Engineer: Which surface does the binder cover on this Streptomyces muconolactone isomerase domain-containing protein? The binder is a nanobody, numbered sequentially along its chain.

Target: METPNTPDSGDEEHAVIAHFRLASDGFGDVDQRERIHEAEQAMEAATEKAGVGEVDGNEFGGGEAVVYAYGPDADALFKVLEPTLRSLPFRPAHILLRRGDSETRVDL

Starting binder: QVQLQESGGGLVQAGGSLRLSCAASGSGLFFPAMGWYRQAPGKQREFVAISKILGTEYAGSVKGRFTISRDNAKNTVYLQMNSLEPEDTAVYYCNVVRRNVDYWGQGTQVTVSA

Predicted complex (target, then binder):
């Protein structure tokens, strides 16, 4: 019997999900949100230039901020995003790298 | 292509409970938000609840009675509906948003009798 054809191997999508603890509760203050939005714009430009994926969006709540992006290769995506993510001052911070059903954590 | 399958609807007496489930196809995909909307006959579709990365949000009319939860490993979102009232009668739709695209389920009927 030949190896089974696995229909979803070509459809796998990876993700980079960055979490930051803000200094303020709730949605953060204006300066914190602006800092995150500026970083997001820089990351959008970097991912487009490198052709590694796209930044999809962000979320604020509970004194945290999250930025998330997708691409075919989480490692390549993170390599492009990492300088900007590490430049943000908000701590504690961590990154989740999702590769199909697996997930690894990188503390910043 | 994301497909959503709702289940758990039915007929229940006022004061009763139901639990809705919605499974999203697409193993390994990440969904930043999964949620529930509802539509009663002759009314606009309205927000019920959403599970986001950083928390949950509820429509005021269901807060305290409904609880949203999710199982990310199964890409499944749940809506536990307690203390149901006749005005909760509606078709309940599962919704996920990804890459600025909304995906909707077919809907499941919830009917609450007096």
């Amino acid at each position: 019997m030949e190896t089974p054809n696995t229909p979803d191997s070509g459809d796998e999508e990876h993700a980079v999900i960055a979490h930051f603890r803000l200094a303020s509760d709730g949605f953060g203050d204006v300066d914190q949100r602006e800092r995150i939005h500026e970083a997001e714009q820089a990351m959008e430009a970097a991912t487009e230039k490198a052709g590694v994926g796209e930044v999809d969006g962000n979320e604020f709540g509970g004194g945290e901020a999250v930025v998330y992006a997708y691409g075919p290769d989480a490692d390549a995506l993170f390599k492009v995003l990492e300088p900007t993510l590490r430049s943000l001052p908000f701590r504690p911070a961590h990154i989740l790298l999702r590769r199909g059903d697996s997930e690894t954590r990188v503390d910043l | 292509q994301v497909q959503l399958q709702e289940s758990g609807g039915g007929l229940v007496q006022a004061g009763g409970s139901l639990r809705l489930s919605c499974a999203a196809s697409g193993s390994g995909l990440f969904f930043p938000a999964m949620g529930w909307y509802r539509q009663a006959p002759g009314k606009q579709r309205e927000f019920v609840a959403i599970s986001k990365i950083l928390g949950t949000e509820y429509a005021g009319s269901v807060k305290g009675r409904f609880t949203i939860s999710r199982d990310n490993a199964k890409n499944t979102v749940y809506l536990q509906m307690n203390s149901l009232e006749p005005e909760d009668t509606a078709v309940y739709y599962c919704n996920v948003v990804r890459r600025n695209v909304d995906y909707w389920g077919q809907g499941t009927q919830v009917t609450v009798s007096a």

Analyst: It covers a face of strands and a neighbouring loop, where acidic residues surround a hydrophobic patch that includes the target's Ile17, Val66, Tyr68 and Tyr70. All structures and binding effects here are inferred by computation, not observed.

Engineer: Does binding survive asparagine in place of the binder's Ile53, in CDR2?

Analyst: No, it is predicted to weaken greatly, with no reliable pose. Ile53 rests against the target's Glu59, Val66 and Tyr68, and its backbone hydrogen-bonds to Glu59. A polar amide probably makes a poor partner for the valine and the aromatic ring.

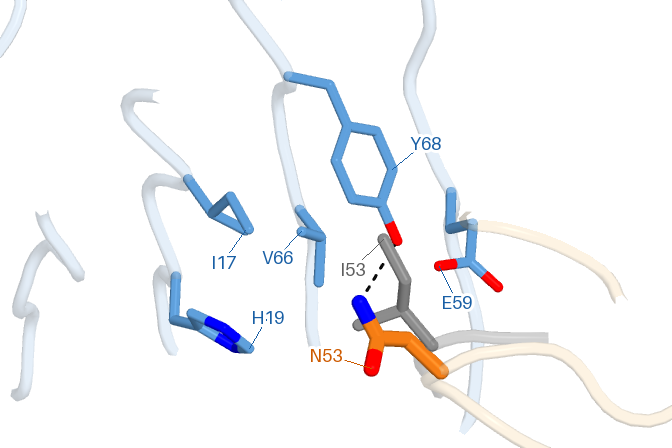
Asparagine in place of Ile53 near the target's Glu59, Val66 and Tyr68, with the old side chain gray, the new one orange and target residues blue. Each close-up shows one of several predicted models, with close polar atoms joined by dashes; a bond that most other predictions lack is treated as absent in the text.

Engineer: Does aspartate in place of Asn100, in CDR3, reduce affinity?

Analyst: No, predicted affinity seems steady. Either residue only grazes the target's Asp56, perhaps too lightly for the added negative charge to matter. The starting design remains the current lead.

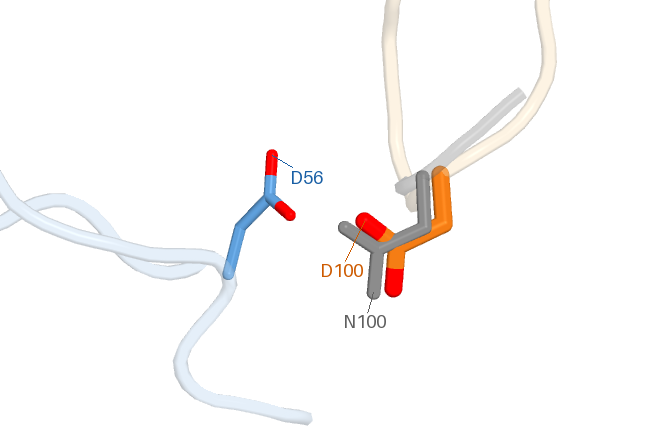
Aspartate in place of Asn100, beside the target's Asp56.

Engineer: Do serine in place of Lys52 and phenylalanine in place of Leu54 cost us anything?

Analyst: Yes, a large predicted loss, and the binder has no dependable placement. In the current lead, both CDR2 residues lie against the target's Glu59. Leu54 also hydrogen-bonds to it through the backbone and fits along Phe60, Gly61 and Glu64 to Val66. Either edit could disturb that fit.

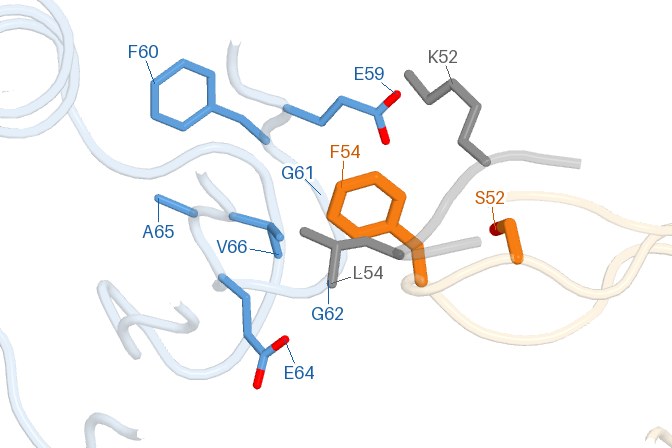
Serine in place of Lys52 and phenylalanine in place of Leu54, with the target's Glu59 to Val66 region.

Engineer: With serine in place of Gly28, in CDR1, would the complex be more or less stable?

Analyst: About equally stable in the model. Glycine brushes the target's Glu13, Gly100 and Asp101, while serine settles against Glu12 and Gly100. That contact brings no evident gain, so the edit is not kept.

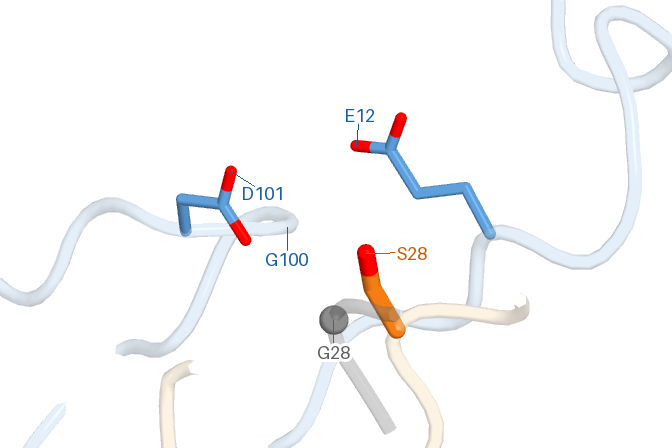
Serine in place of Gly28, with the target's Glu12, Gly100 and Asp101.

Engineer: What is the expected effect of phenylalanine in place of Leu54 alone?

Analyst: It is expected to diminish binding sharply, again without a trustworthy pose. This edit is therefore damaging even with Lys52 present. Branched leucine may suit the surface around the target's Gly61 and Val66 better than a broad, flat ring.

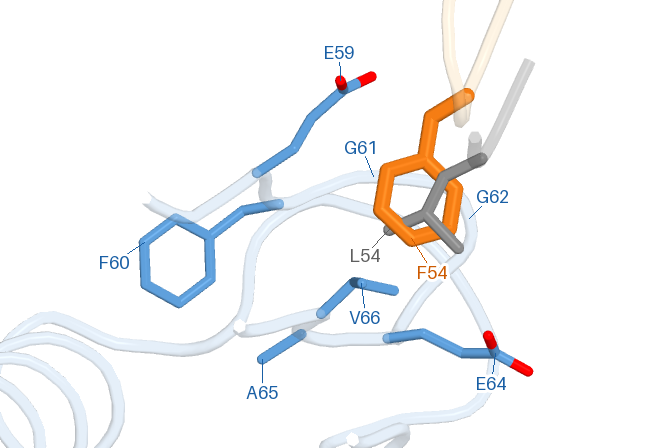
Phenylalanine in place of Leu54, near the target's Glu59, Gly61 and Val66.

Engineer: Does binding survive isoleucine in place of Phe30, leucine in place of Ile53 and valine in place of Arg99?

Analyst: No, predicted binding falls steeply and no convincing pose emerges. Phe30, in CDR1, spans the target's Ala15, Ile17, Tyr68, Tyr70 and Arg98. The binder's Arg99, in CDR3, forms salt bridges with Glu13 and Glu54. The ring and the charge go as Ile53 changes shape, so blame cannot be divided.

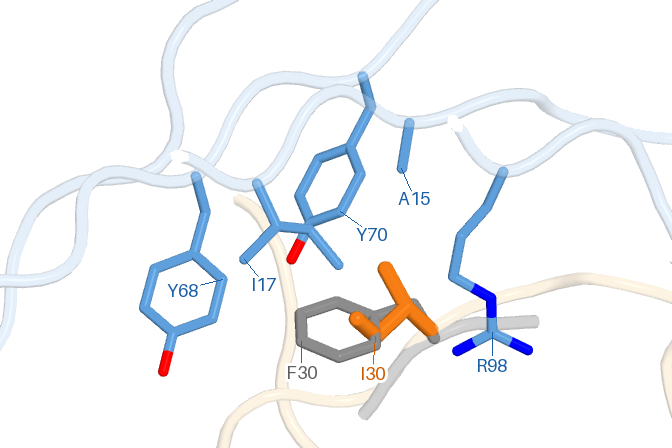
Isoleucine in place of Phe30, among the target's Ala15, Ile17, Tyr68, Tyr70 and Arg98.

Engineer: Does arginine in place of Val97, in CDR3, reduce affinity?

Analyst: No, predicted affinity seems to increase, and this variant becomes the current lead. Neither residue touches the target consistently, so contacts do not explain the gain. Extra positive charge near an acidic surface is one possibility.

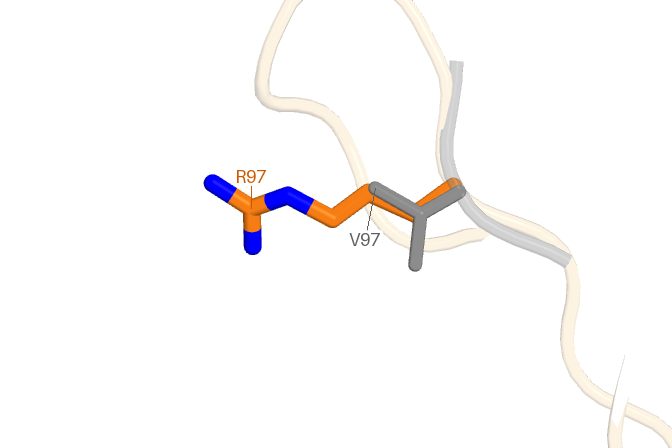
Arginine in place of Val97, with no target residue close enough to draw.

Engineer: Do leucine in place of Phe30 and threonine in place of Arg99 cost us anything?

Analyst: Yes, much of the predicted binding is lost. Leu30 gains a backbone hydrogen bond to the target's Glu13 and keeps Ala15 and Tyr70, but misses Ile17, Tyr68 and Arg98. Thr99 holds only Asp56, giving up the salt bridges and the packing on Glu54 and Tyr70. Both smaller side chains cover less surface, and either may be responsible.

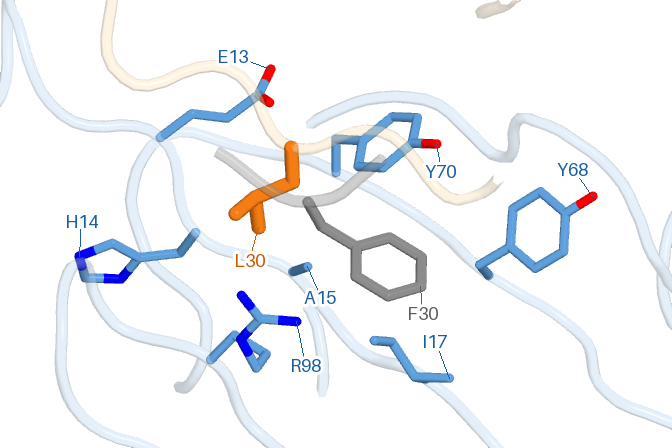
Leucine in place of Phe30, with the target's Glu13, Ala15, Ile17, Tyr68 and Tyr70.

Engineer: With asparagine in place of Lys52, phenylalanine in place of Leu54 and threonine in place of the binder's Arg98, is the complex more or less stable?

Analyst: Far less stable by prediction, with the placement uncertain. In the current lead, that CDR3 arginine pairs with the target's Glu13 and leans on Tyr70, while Lys52 lies against Glu59. Removing their charges could hurt, but Phe54 has already proved costly alone in the model.

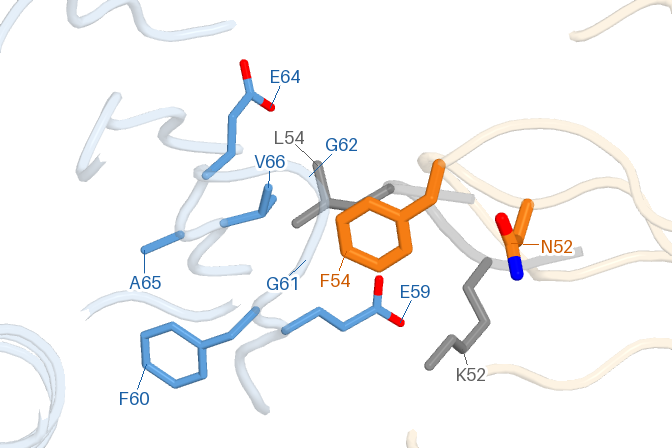
Asparagine in place of Lys52 and phenylalanine in place of Leu54, near the target's Glu59, Gly61 and Val66.

Engineer: What should we expect from tryptophan in place of Phe30, phenylalanine in place of Leu54 and arginine in place of Gly55?

Analyst: They are expected to diminish binding. Trp30 keeps the target's Ile17, Tyr68 and Tyr70 and adds a backbone hydrogen bond to Tyr70, but loses Ala15 and Arg98. Arg55, like glycine, only skims Glu59, and the binder's Arg99 gains packing on Glu13. Here Phe54 retains leucine's contacts, so the ring can be accommodated, although the combination still trails the current lead.

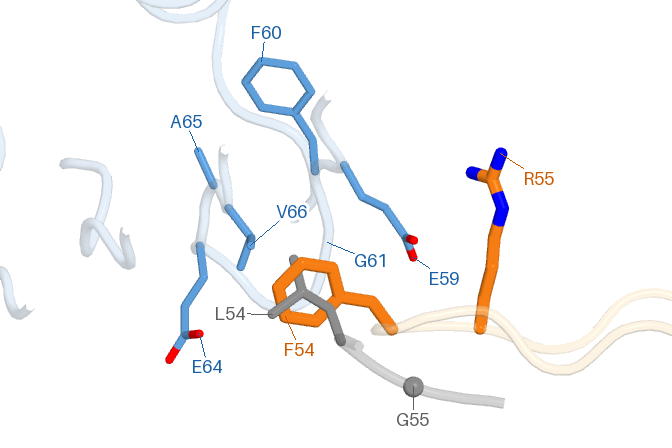
Phenylalanine in place of Leu54 and arginine in place of Gly55, with the target's Glu59, Phe60, Glu64 and Val66.

Engineer: Does binding survive arginine in place of Leu29 and lysine in place of Leu54?

Analyst: No, it weakens greatly in the prediction. Leu29, in CDR1, rests on the target's Glu13, which Arg29 hardly reaches. Lys54 forms a salt bridge with Glu64 but loses Phe60, and the binder's Lys52 comes away from Glu59. The new charge pair apparently cannot make up for the lost packing.

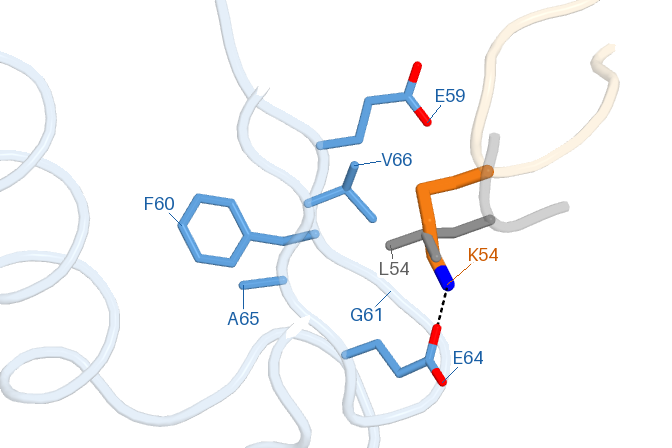
Lysine in place of Leu54, near the target's Glu59, Phe60, Glu64 and Val66.

Engineer: Do valine in place of Pro32, leucine in place of Arg99 and arginine in place of Asn100 reduce affinity?

Analyst: No, computed affinity seems to increase, making this the current lead. Val32, in CDR1, touches the target's Tyr70 as well as Tyr68, proline's partner. Leu99 gives up the salt bridges but packs against Glu54, Asp56 and Tyr70, keeping the backbone hydrogen bond to Asp56. Arg100 lightly touches Glu44 and Asp56.

Elsewhere, the binder's Gly28 and Phe30 gain backbone hydrogen bonds to Glu13 and Ile53 reaches Ile17, while Phe30 leaves Tyr68. The gain may come from this reseating, and no single edit can claim it.

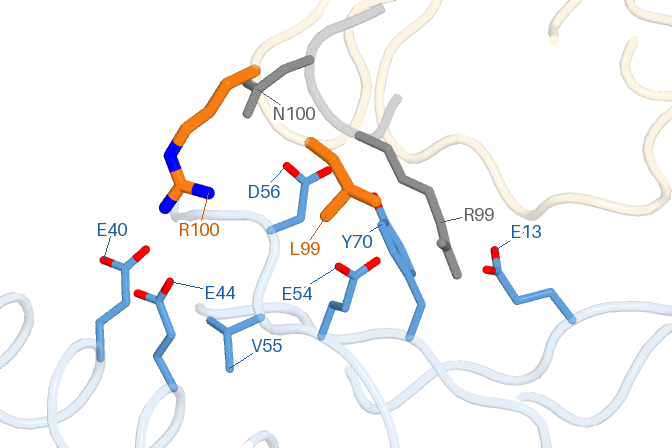
Leucine in place of Arg99 and arginine in place of Asn100, with the target's Glu44, Glu54, Asp56 and Tyr70.

Engineer: Does going back to proline in place of Val32 and arginine in place of Leu99 cost us anything?

Analyst: Yes, predicted binding drops. Pro32 touches both target tyrosines and Arg99 recovers its salt bridges, but the pose shifts. Phe30 returns to Tyr68, the CDR1 backbone bonds to Glu13 disappear, and Ile53 loses Ile17. Since Arg100 is present throughout, Val32 and Leu99 help as a pair, probably through the seating they allow.

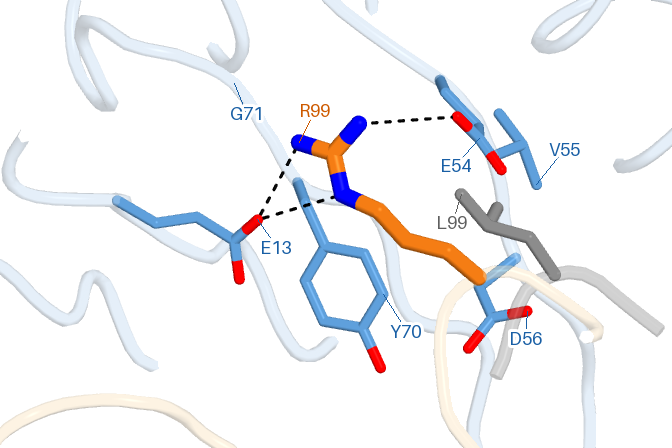
Arginine in place of Leu99, with the target's Glu13, Glu54, Asp56 and Tyr70.

Engineer: With tyrosine in place of Leu99, would the complex be more or less stable?

Analyst: Much less stable, as modelled. Tyrosine hydrogen-bonds to the target's Glu13 and keeps Glu54, Tyr70 and the backbone bond to Asp56. However, it no longer packs on Asp56, and the binder's Ile53 again loses Ile17. The rigid ring may prevent the close fit that leucine permits.

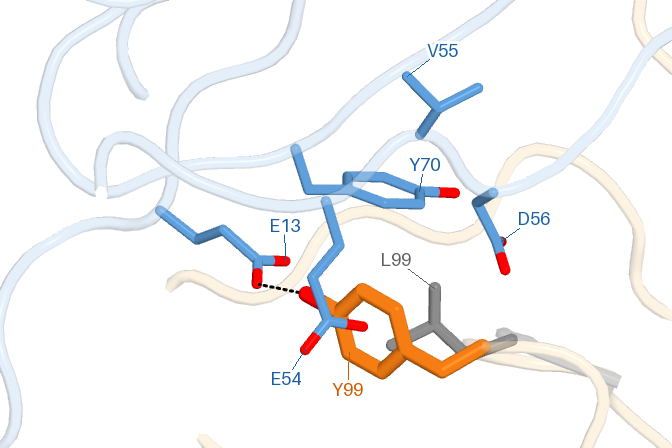
Tyrosine in place of Leu99, near the target's Glu13, Glu54, Asp56 and Tyr70.

Engineer: What is the expected effect of glycine in place of Ser27 and arginine in place of Ala33, both in CDR1?

Analyst: They are expected to enhance binding, and both enter the current lead. Ala33 has no lasting contact, whereas Arg33 forms a salt bridge with the target's Asp56 and both hydrogen-bonds to and packs against Tyr68. Position 27 merely trades a faint touch on Pro7 for one on Asp11, and the binder's Leu29 slips off Glu13. Arginine is the likelier contributor, though the edits are not separated.

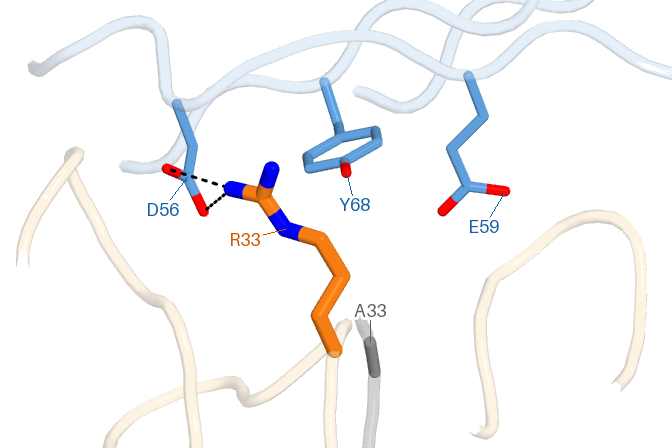
Arginine in place of Ala33, with the target's Asp56, Glu59 and Tyr68.

Engineer: Does binding survive valine in place of Phe30, histidine in place of Lys52 and asparagine in place of Leu54?

Analyst: No, it is predicted to weaken severely, leaving no credible pose. The variant removes the ring over the target's Ile17 and Tyr70, the lysine beside Glu59 and the leucine against Val66. Lost hydrophobic coverage is a plausible cause, but the individual shares are unknown.

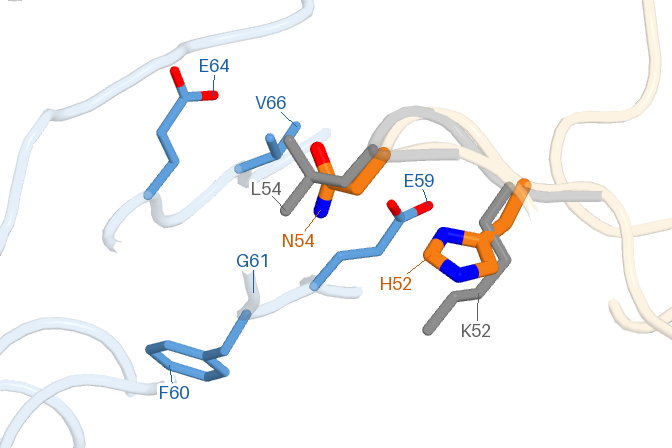
Histidine in place of Lys52 and asparagine in place of Leu54, laid onto the earlier design's pose beside the target's Glu59, Phe60 and Val66.

Engineer: Which design is best overall?

Analyst: The one carrying Gly27, Val32, Arg33, Arg97, Leu99 and Arg100. It is predicted to bind far better than the start, with a confidently modelled interface in which Arg100 forms a salt bridge with the target's helical Glu44.

Final binder: QVQLQESGGGLVQAGGSLRLSCAASGGGLFFVRMGWYRQAPGKQREFVAISKILGTEYAGSVKGRFTISRDNAKNTVYLQMNSLEPEDTAVYYCNVRRLRVDYWGQGTQVTVSA

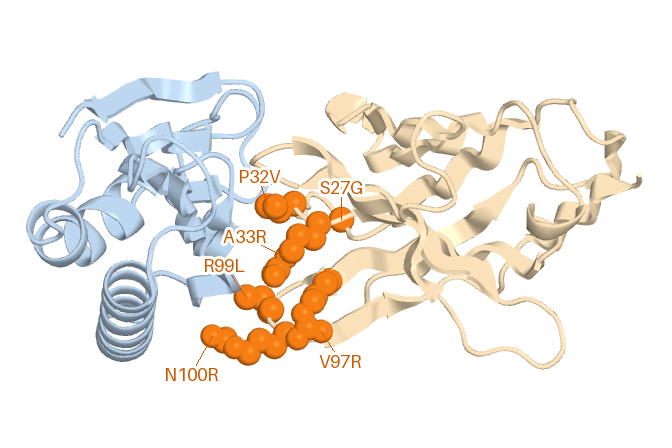
The final complex, with the target pale blue, the binder pale orange and side chains that differ from the start as orange spheres.

Engineer: So what does this target want from a binder?

Analyst: The predictions favor hydrophobic packing on its strands. That means the binder's Phe30 over Ala15, Ile17 and Tyr70, Val32 on the tyrosines, aliphatic Ile53 and Leu54 around Val66, and Leu99 against Glu54, Asp56 and Tyr70. Backbone hydrogen bonds to the target's Glu13, Asp56 and Glu59 accompany that fit.

Around it, they favor positive side chains: the binder's Arg33 at Asp56, Arg98 at Glu13, Arg100 at Glu44 and Lys52 beside Glu59, plus Arg97 without direct contact. They argue against asparagine at 53, phenylalanine at 54, tyrosine at 99 and trading close packing for salt bridges. Every variant replacing Phe30 or Lys52 also fares worse, though always alongside other edits.